# Designing a nanobody against an Acinetobacter PrtN protein

The binder, a nanobody, covers a surface made mostly of strands and loops on a pyocin activator PrtN family protein from Acinetobacter. Leucines and aromatic rings lie there among acidic and basic side chains. All structures here are computed, and every effect on binding is a prediction from the modelled interface, not a measurement.

Target sequence: MNRNNLSEQPIELNSQEFVVGDMVVVNELDHKEIFEVFGFYYSTPKRLFVKSACGKQLTLPVQFFRSASIAELEAKRRLTAEELARAEVS

Starting nanobody: QVQLQESGGGLVQAGGSLRLSCAVSGIIFSIYIMYWYRQAPGKQRELVAIILTDSSTMYADSAKGRFTISRDNTKNTVYLQMDNLKPEDTAVYYCNAINFRGDYWGQGTQVTVSS

Modelled complex:
């Protein structure tokens, strides 16, 4: 088990905090799946462990993730910035 | 005792190809997700490609269509085939192995693409 310790990590400016069960998307990947956070790995930077609905699991540093929008949850995939802007209008 | 050792970097002209290798020892290779990252001088380290334990792959937009990640679990090795190289691909390339048990990095291999 490579958990360094349970103590606090250094605070990063503008860091987003995620919890188990959060629905997230991965920025700038060719796969547009929505993932669910199921765990963490405390390294520098902190990583999320995530899984897709089809069972694919991966981990990346937290800066590669953002929360899925309501429009993305409805579409069941990551949307482009243009698609997100249109969804907000409609 | 865990070692990740990249090789295959070097100097290549734009439009050329290189194949990077990362040989892994000291872990059960088949249960680790494998990654390639790169870092150019003065830039943040960026993701290039991911290969999952079932050998499915994901690519950063900058790599899609030009780079191919693969793994050979019998040789404990992950590869990055890089085609149609551009000067902006110049960077140190790192392999990374991770699962719940560990997060391991290689020392990097330099790729330099001349115009």
């Amino acid at each position: 088990m490579n958990r360094n310790n349970l103590s606090e990590q250094p605070i990063e400016l503008n860091s987003q905090e995620f919890v188990v069960g959060d629905m997230v998307v991965v920025n700038e990947l060719d796969h547009k799946e929505i993932f669910e956070v199921f765990g963490f790995y405390y390294s520098t930077p902190k990583r999320l462990f995530v899984k897709s609905a089809c069972g694919k699991q991966l981990t990346l540093p937290v800066q590669f993730f953002r929360s899925a929008s309501i429009a993305e949850l409805e579409a069941k995939r990551r949307l482009t910035a243009e698609e997100l802007a249109r969804a907000e209008v409609s | 005792q865990v070692q990740l050792q990249e090789s295959g970097g070097g100097l290549v002209q734009a439009g050329g190809s290189l194949r990077l290798s990362c040989a892994v020892s000291g872990i059960i290779f088949s249960i680790y997700i494998m990654y390639w990252y790169r870092q150019a001088p003065g830039k943040q380290r960026e993701l290039v490609a991911i290969i999952l334990t079932d050998s499915s792959t994901m690519y950063a937009d900058s790599a899609k269509g030009r780079f191919t990640i693969s793994r050979d679990n019998t040789k404990n090795t992950v590869y990055l085939q890089m085609d149609n190289l551009k000067p902006e691909d110049t960077a140190v390339y790192y392999c990374n192995a991770i699962n719940f048990r560990g997060d391991y990095w290689g020392q990097g291999t330099q790729v330099t693409v001349s115009s």

Numbering runs sequentially along each chain, without an antibody scheme. Each trial mutates the nanobody's baseline, the best design so far.

1. Is tyrosine 35 to histidine, with leucine 52 to tryptophan, an upgrade over the baseline? No, it's a predicted downgrade. In the baseline, CDR1's Tyr35 hydrogen-bonds to the target's Thr59 backbone and rests against its Thr59 and Leu60, while CDR2's Leu52 touches target Lys56. The variant has no reliable pose, so its contacts cannot explain the loss.

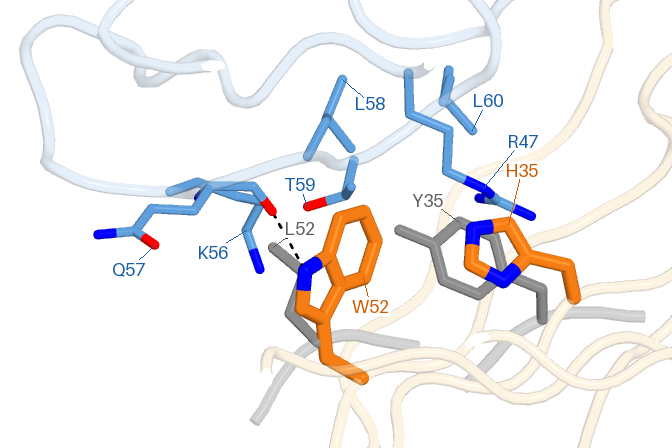
Tyrosine 35 to histidine and leucine 52 to tryptophan near target Lys56, Thr59 and Leu60, with old side chains gray, new ones orange and target residues blue. The close-ups each come from a single predicted structure, whose polar contacts are dashed; the text goes by what most predictions agree on, which may be fewer bonds.

2. Does leucine 52 to tyrosine, with methionine 58 to asparagine, help, hurt or do neither? It hurts badly in the prediction. CDR2's Met58 lies against target Leu29, His31 and Leu58, and a short, polar asparagine may cover them poorly. With the pose uncertain and the neighbor of target Lys56 also changed, that remains an inference.

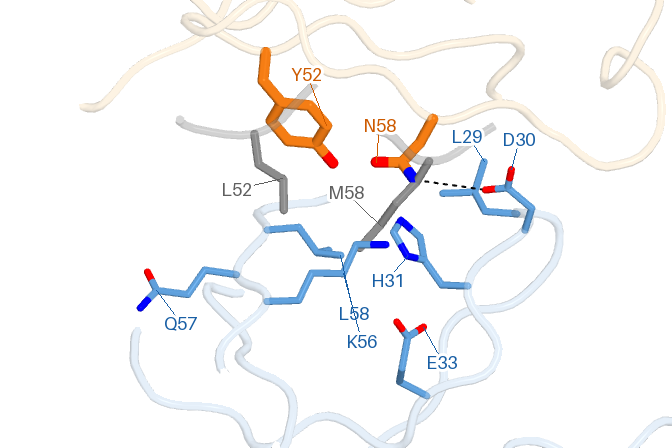
Leucine 52 to tyrosine and methionine 58 to asparagine near target Leu29, His31, Lys56 and Leu58.

3. Would you agree that phenylalanine 100 to histidine, with aspartate 103 to serine, makes a better binder? No, it is predicted to bind worse. In CDR3, Phe100 meets target Phe49, while Asp103 touches target Tyr41 and forms a salt bridge with target Arg47. No dependable pose emerges, but losing the negative charge could plausibly contribute.

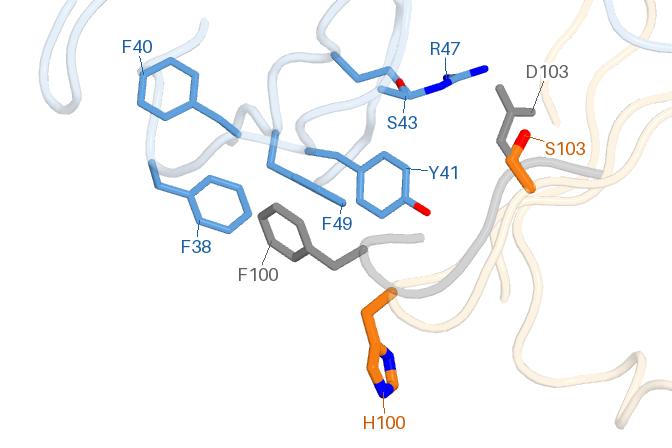
Phenylalanine 100 to histidine and aspartate 103 to serine near target Tyr41, Arg47 and Phe49.

4. Does tyrosine 35 to asparagine, with arginine 101 to tyrosine, affect binding? It doesn't appear to in the prediction. Asn35 gives up the bond to target Thr59 and only grazes target Leu60, and CDR3's position 101 makes little contact either way. The pose shifts: Asp103 loses its salt bridge to target Arg47, but the binder's Asn99 and Gly102 backbones bond to that arginine, perhaps compensating.

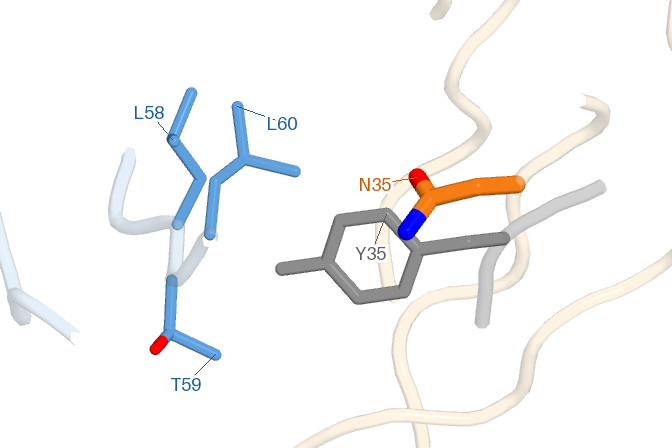
Tyrosine 35 to asparagine near target Leu58, Thr59 and Leu60.

5. Does leucine 52 to tryptophan, with glycine 102 to glutamate, cost affinity? No, predicted affinity is preserved. The larger Trp52 reaches beyond target Lys56 to its Gln57 and Leu58 and bonds to the Gln57 backbone. CDR3's Glu102, like the glycine, just brushes target Tyr41. The extra contacts bring no net gain.

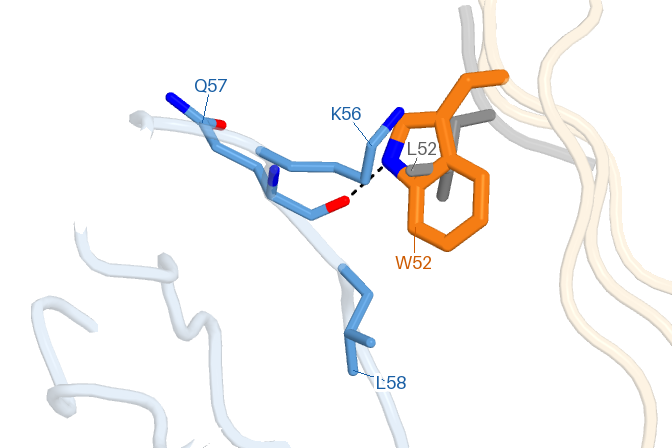
Leucine 52 to tryptophan near target Lys56, Gln57 and Leu58.

6. Should serine 56 to aspartate, with isoleucine 98 to valine, be considered a downgrade? No, it's computed as a lateral move. CDR2's Asp56 turns a faint contact with target Lys56 into a salt bridge, which may be worth little if exposed to water. CDR3's Val98 keeps the isoleucine's nonpolar contacts with target Arg47 and Thr59.

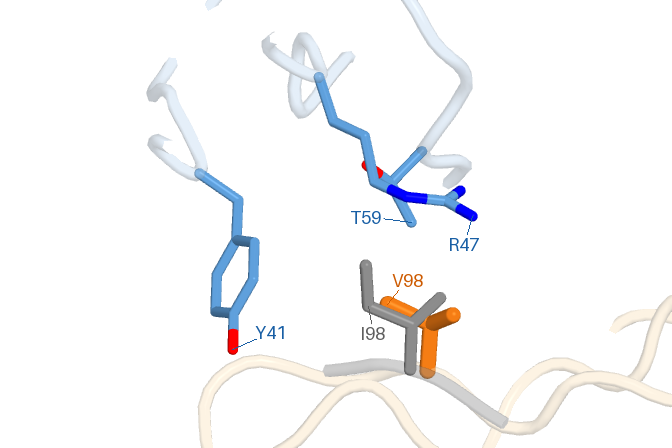
Isoleucine 98 to valine near target Tyr41, Arg47 and Thr59.

7. Is tyrosine 59 to asparagine, with asparagine 96 to glycine, an upgrade? No, it's a predicted downgrade. CDR2's Tyr59 lies against target Asp30 and holds it through backbone hydrogen bonds, while CDR3's Asn96 hardly reaches target Arg47. Asparagine and glycine may support the binder's strands less well, but the variant cannot be placed reliably.

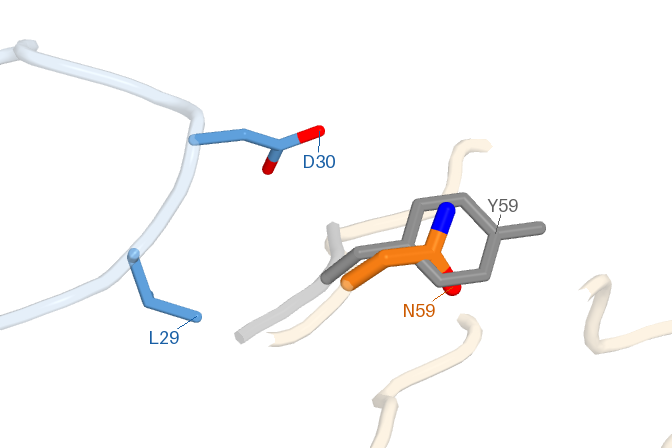
Tyrosine 59 to asparagine, laid onto the earlier design's pose, near target Leu29 and Asp30.

8. How does tyrosine 35 to histidine, with leucine 52 to isoleucine, rate? Neutral, by prediction. His35 keeps the bond to the target's Thr59 backbone, though not the tyrosine's packing, and Ile52 still meets target Lys56. Both mutations from trial 1 have now been tolerated in other pairings, so their combination may have been the trouble.

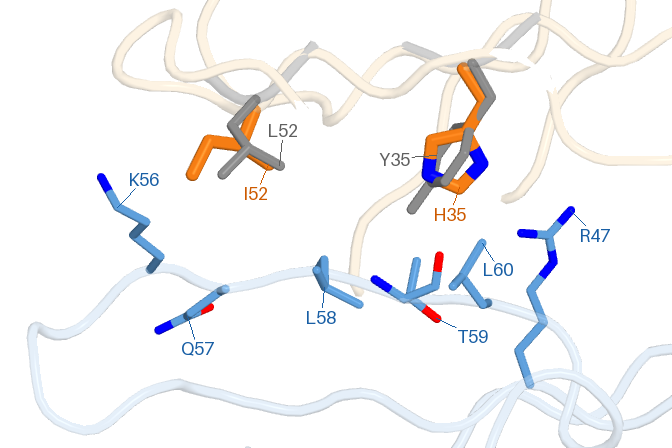
Tyrosine 35 to histidine and leucine 52 to isoleucine near target Lys56, Thr59 and Leu60.

9. Would you agree that tyrosine 59 to valine, with isoleucine 98 to aspartate, makes a better binder? Yes, it is predicted to bind far better, and it becomes the baseline. Val59 retains the backbone pairing with target Asp30 without a ring. Asp98 still touches target Arg47 and Thr59, but adds a salt bridge to that arginine and a hydrogen bond to target Tyr41. Supplying a charged partner seems the likelier cause, although neither mutation is tested alone.

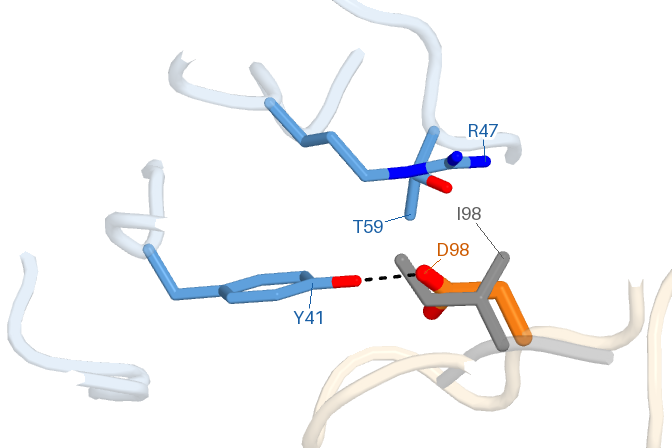
Isoleucine 98 to aspartate near target Tyr41, Arg47 and Thr59.

10. Does isoleucine 33 to alanine, with asparagine 96 to glutamate, affect binding? It seems to: predicted binding weakens. In CDR1, Ala33 loses the isoleucine's contact with target Leu58. Glu96 replaces what is now a hydrogen bond to target Arg47 with a salt bridge, but Asp98 loses its bond to target Tyr41. The added charge apparently cannot offset these losses.

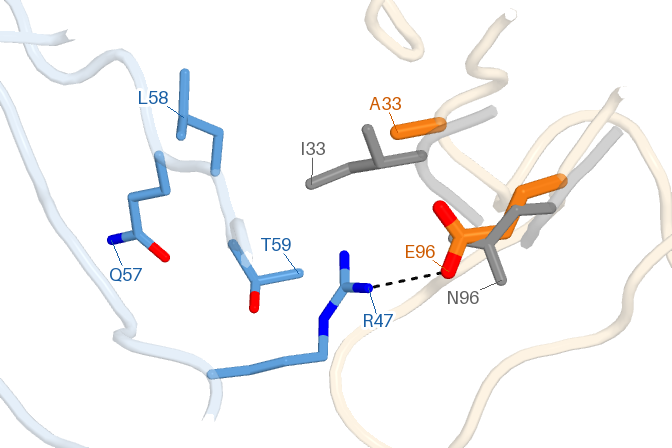
Isoleucine 33 to alanine and asparagine 96 to glutamate near target Arg47 and Leu58.

11. Does isoleucine 33 to methionine, with tyrosine 35 to threonine, cost affinity? No, it gains predicted affinity, and both mutations are carried forward. The longer Met33 spans target Leu58 and Thr59. Thr35 makes no lasting contact, giving up the tyrosine's bonds to target Arg47 and Thr59. Elsewhere, framework Asp61 gains a salt bridge to target Arg78. The smaller residue may let its neighbors settle closer, but the credit cannot be divided.

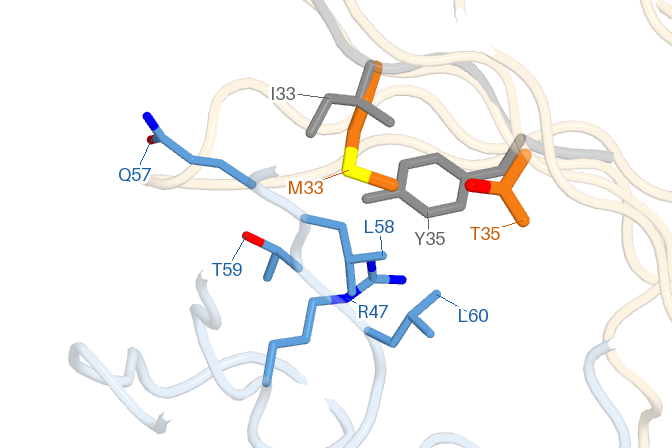
Isoleucine 33 to methionine and tyrosine 35 to threonine near target Arg47, Leu58, Thr59 and Leu60.

12. Should valine 59 to tyrosine, with arginine 101 to tyrosine, be considered a downgrade? Yes, a predicted downgrade. Position 59 keeps its backbone pairing with target Asp30, and position 101 still only skims target Tyr41. The losses lie elsewhere, in hydrogen bonds from Asp61, Asn96 and Asp98 to the target's Asp30, Arg47 and Tyr41 respectively, suggesting an indirect effect.

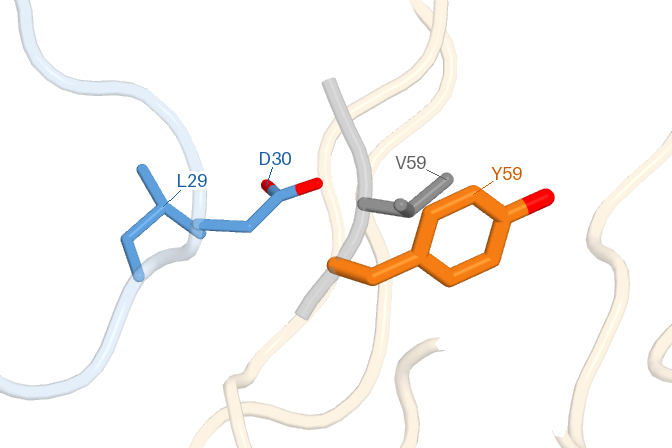
Valine 59 to tyrosine near target Leu29 and Asp30.

13. Is methionine 33 to alanine, with asparagine 96 to glycine, an upgrade? No, it's computed as a downgrade. Ala33 no longer reaches target Leu58 or Thr59, and Gly96 drops the hydrogen bond to target Arg47. Asp98 again loses its bond to target Tyr41. Both side chains are probably too short, though either could be responsible.

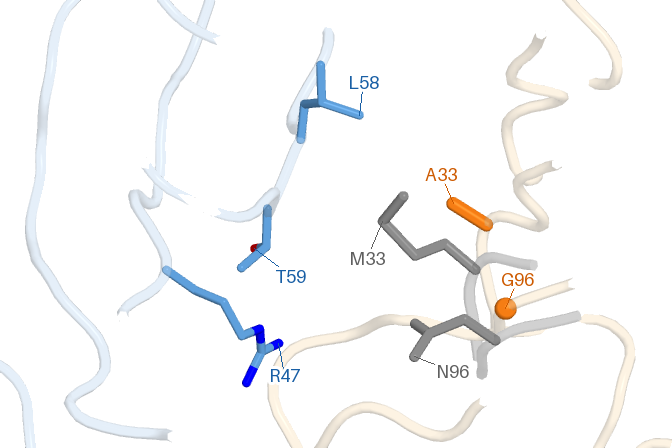
Methionine 33 to alanine and asparagine 96 to glycine near target Arg47, Leu58 and Thr59.

14. How does valine 59 to asparagine, with asparagine 96 to tyrosine, rate? It hurts predicted binding badly. The baseline uses these positions to bond with target Asp30 and Arg47, and the variant has no trustworthy pose. As in trial 7, asparagine at 59 arrives with a change at 96, so their effects cannot be separated.

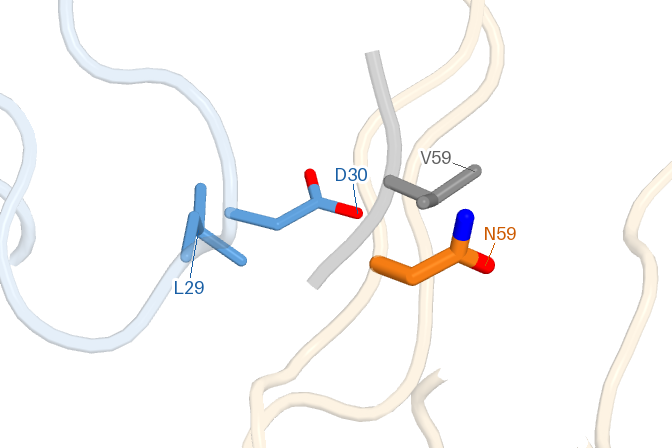
Valine 59 to asparagine near target Leu29 and Asp30.

15. Would you agree that isoleucine 50 to tyrosine, with asparagine 96 to glutamine, makes a better binder? No, it is predicted to bind far worse. CDR2's Ile50 sits against target Leu29 and Leu60, where a tyrosine could be too bulky, and a longer amide at 96 might misplace the bond to target Arg47. Without a settled pose, both ideas are tentative.

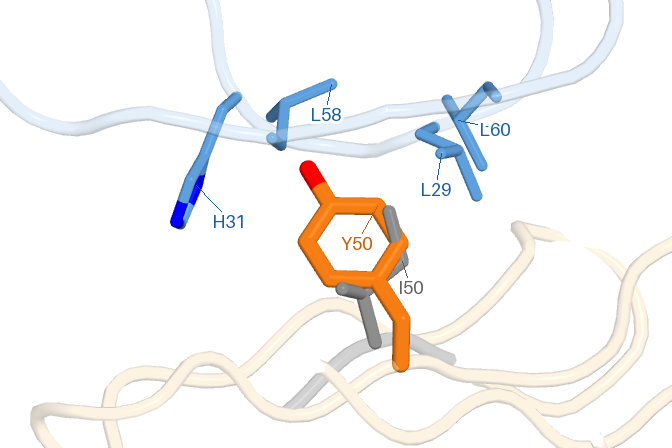
Isoleucine 50 to tyrosine near target Leu29, His31, Leu58 and Leu60.

16. Does methionine 58 to tyrosine, with phenylalanine 100 to arginine, affect binding? It seems to: predicted binding improves, and both mutations are kept. Tyr58 leaves target Lys56 but still covers its Leu29, His31 and Leu58, and adds a hydrogen bond to its Glu33. Arg100 keeps the contact with target Phe49, trades its Leu58 for Thr59, and bonds to its Gln57. Each appears to combine packing with a useful polar tip.

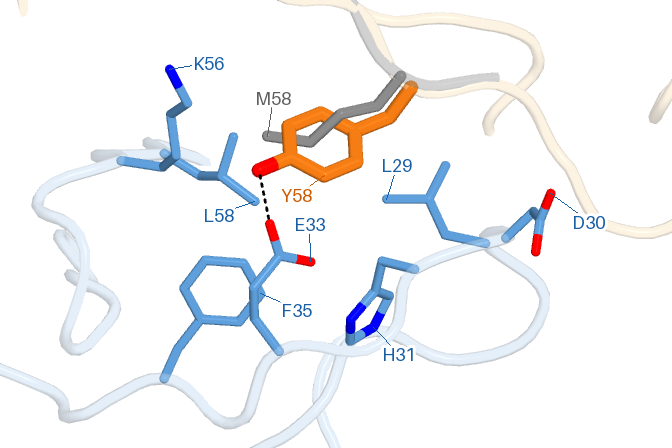
Methionine 58 to tyrosine near target Leu29, His31, Glu33 and Leu58.

The best design combines the mutations of trials 9, 11 and 16. It has a confidently modelled interface and is predicted to bind far better than the start.

Final nanobody: QVQLQESGGGLVQAGGSLRLSCAVSGIIFSIYMMTWYRQAPGKQRELVAIILTDSSTYVADSAKGRFTISRDNTKNTVYLQMDNLKPEDTAVYYCNADNRRGDYWGQGTQVTVSS

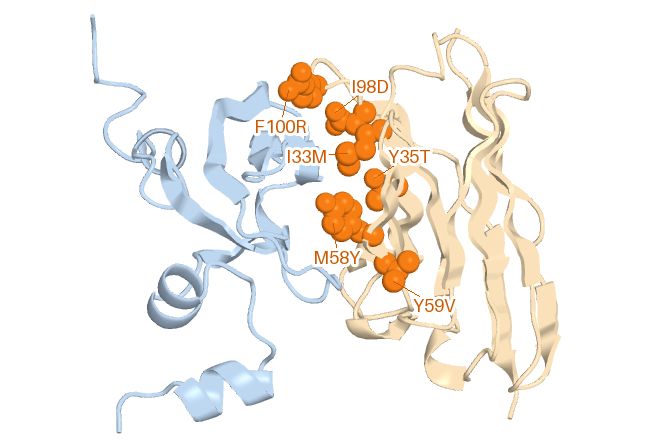
The final complex, with the target pale blue, the binder pale orange and side chains that differ from the start as orange spheres.

What does this target want from a binder? The predictions favor nonpolar cover for its Leu29, Leu58, Leu60 and Phe64, supplied by the binder's Met33, Tyr37, Leu47, Ile50 and Leu52. Around target Arg47 and Tyr41, they favor short polar and acidic side chains: Asn96, Asp98 and Asp103. Tyr58 and Arg100 pack while bonding to target Glu33 and Gln57. The target's Glu28 and Asp30 are held by the binder's Val59 and Asp61 backbones and a salt bridge from its Lys64.

Binder position 35 can be small, and 52 accepts several hydrophobic shapes. The predictions discourage replacing Asn96, and disfavor alanine at 33, tyrosine at 50 and asparagine at 58 or 59, although each was tested alongside another mutation. An added salt bridge does not guarantee a predicted gain.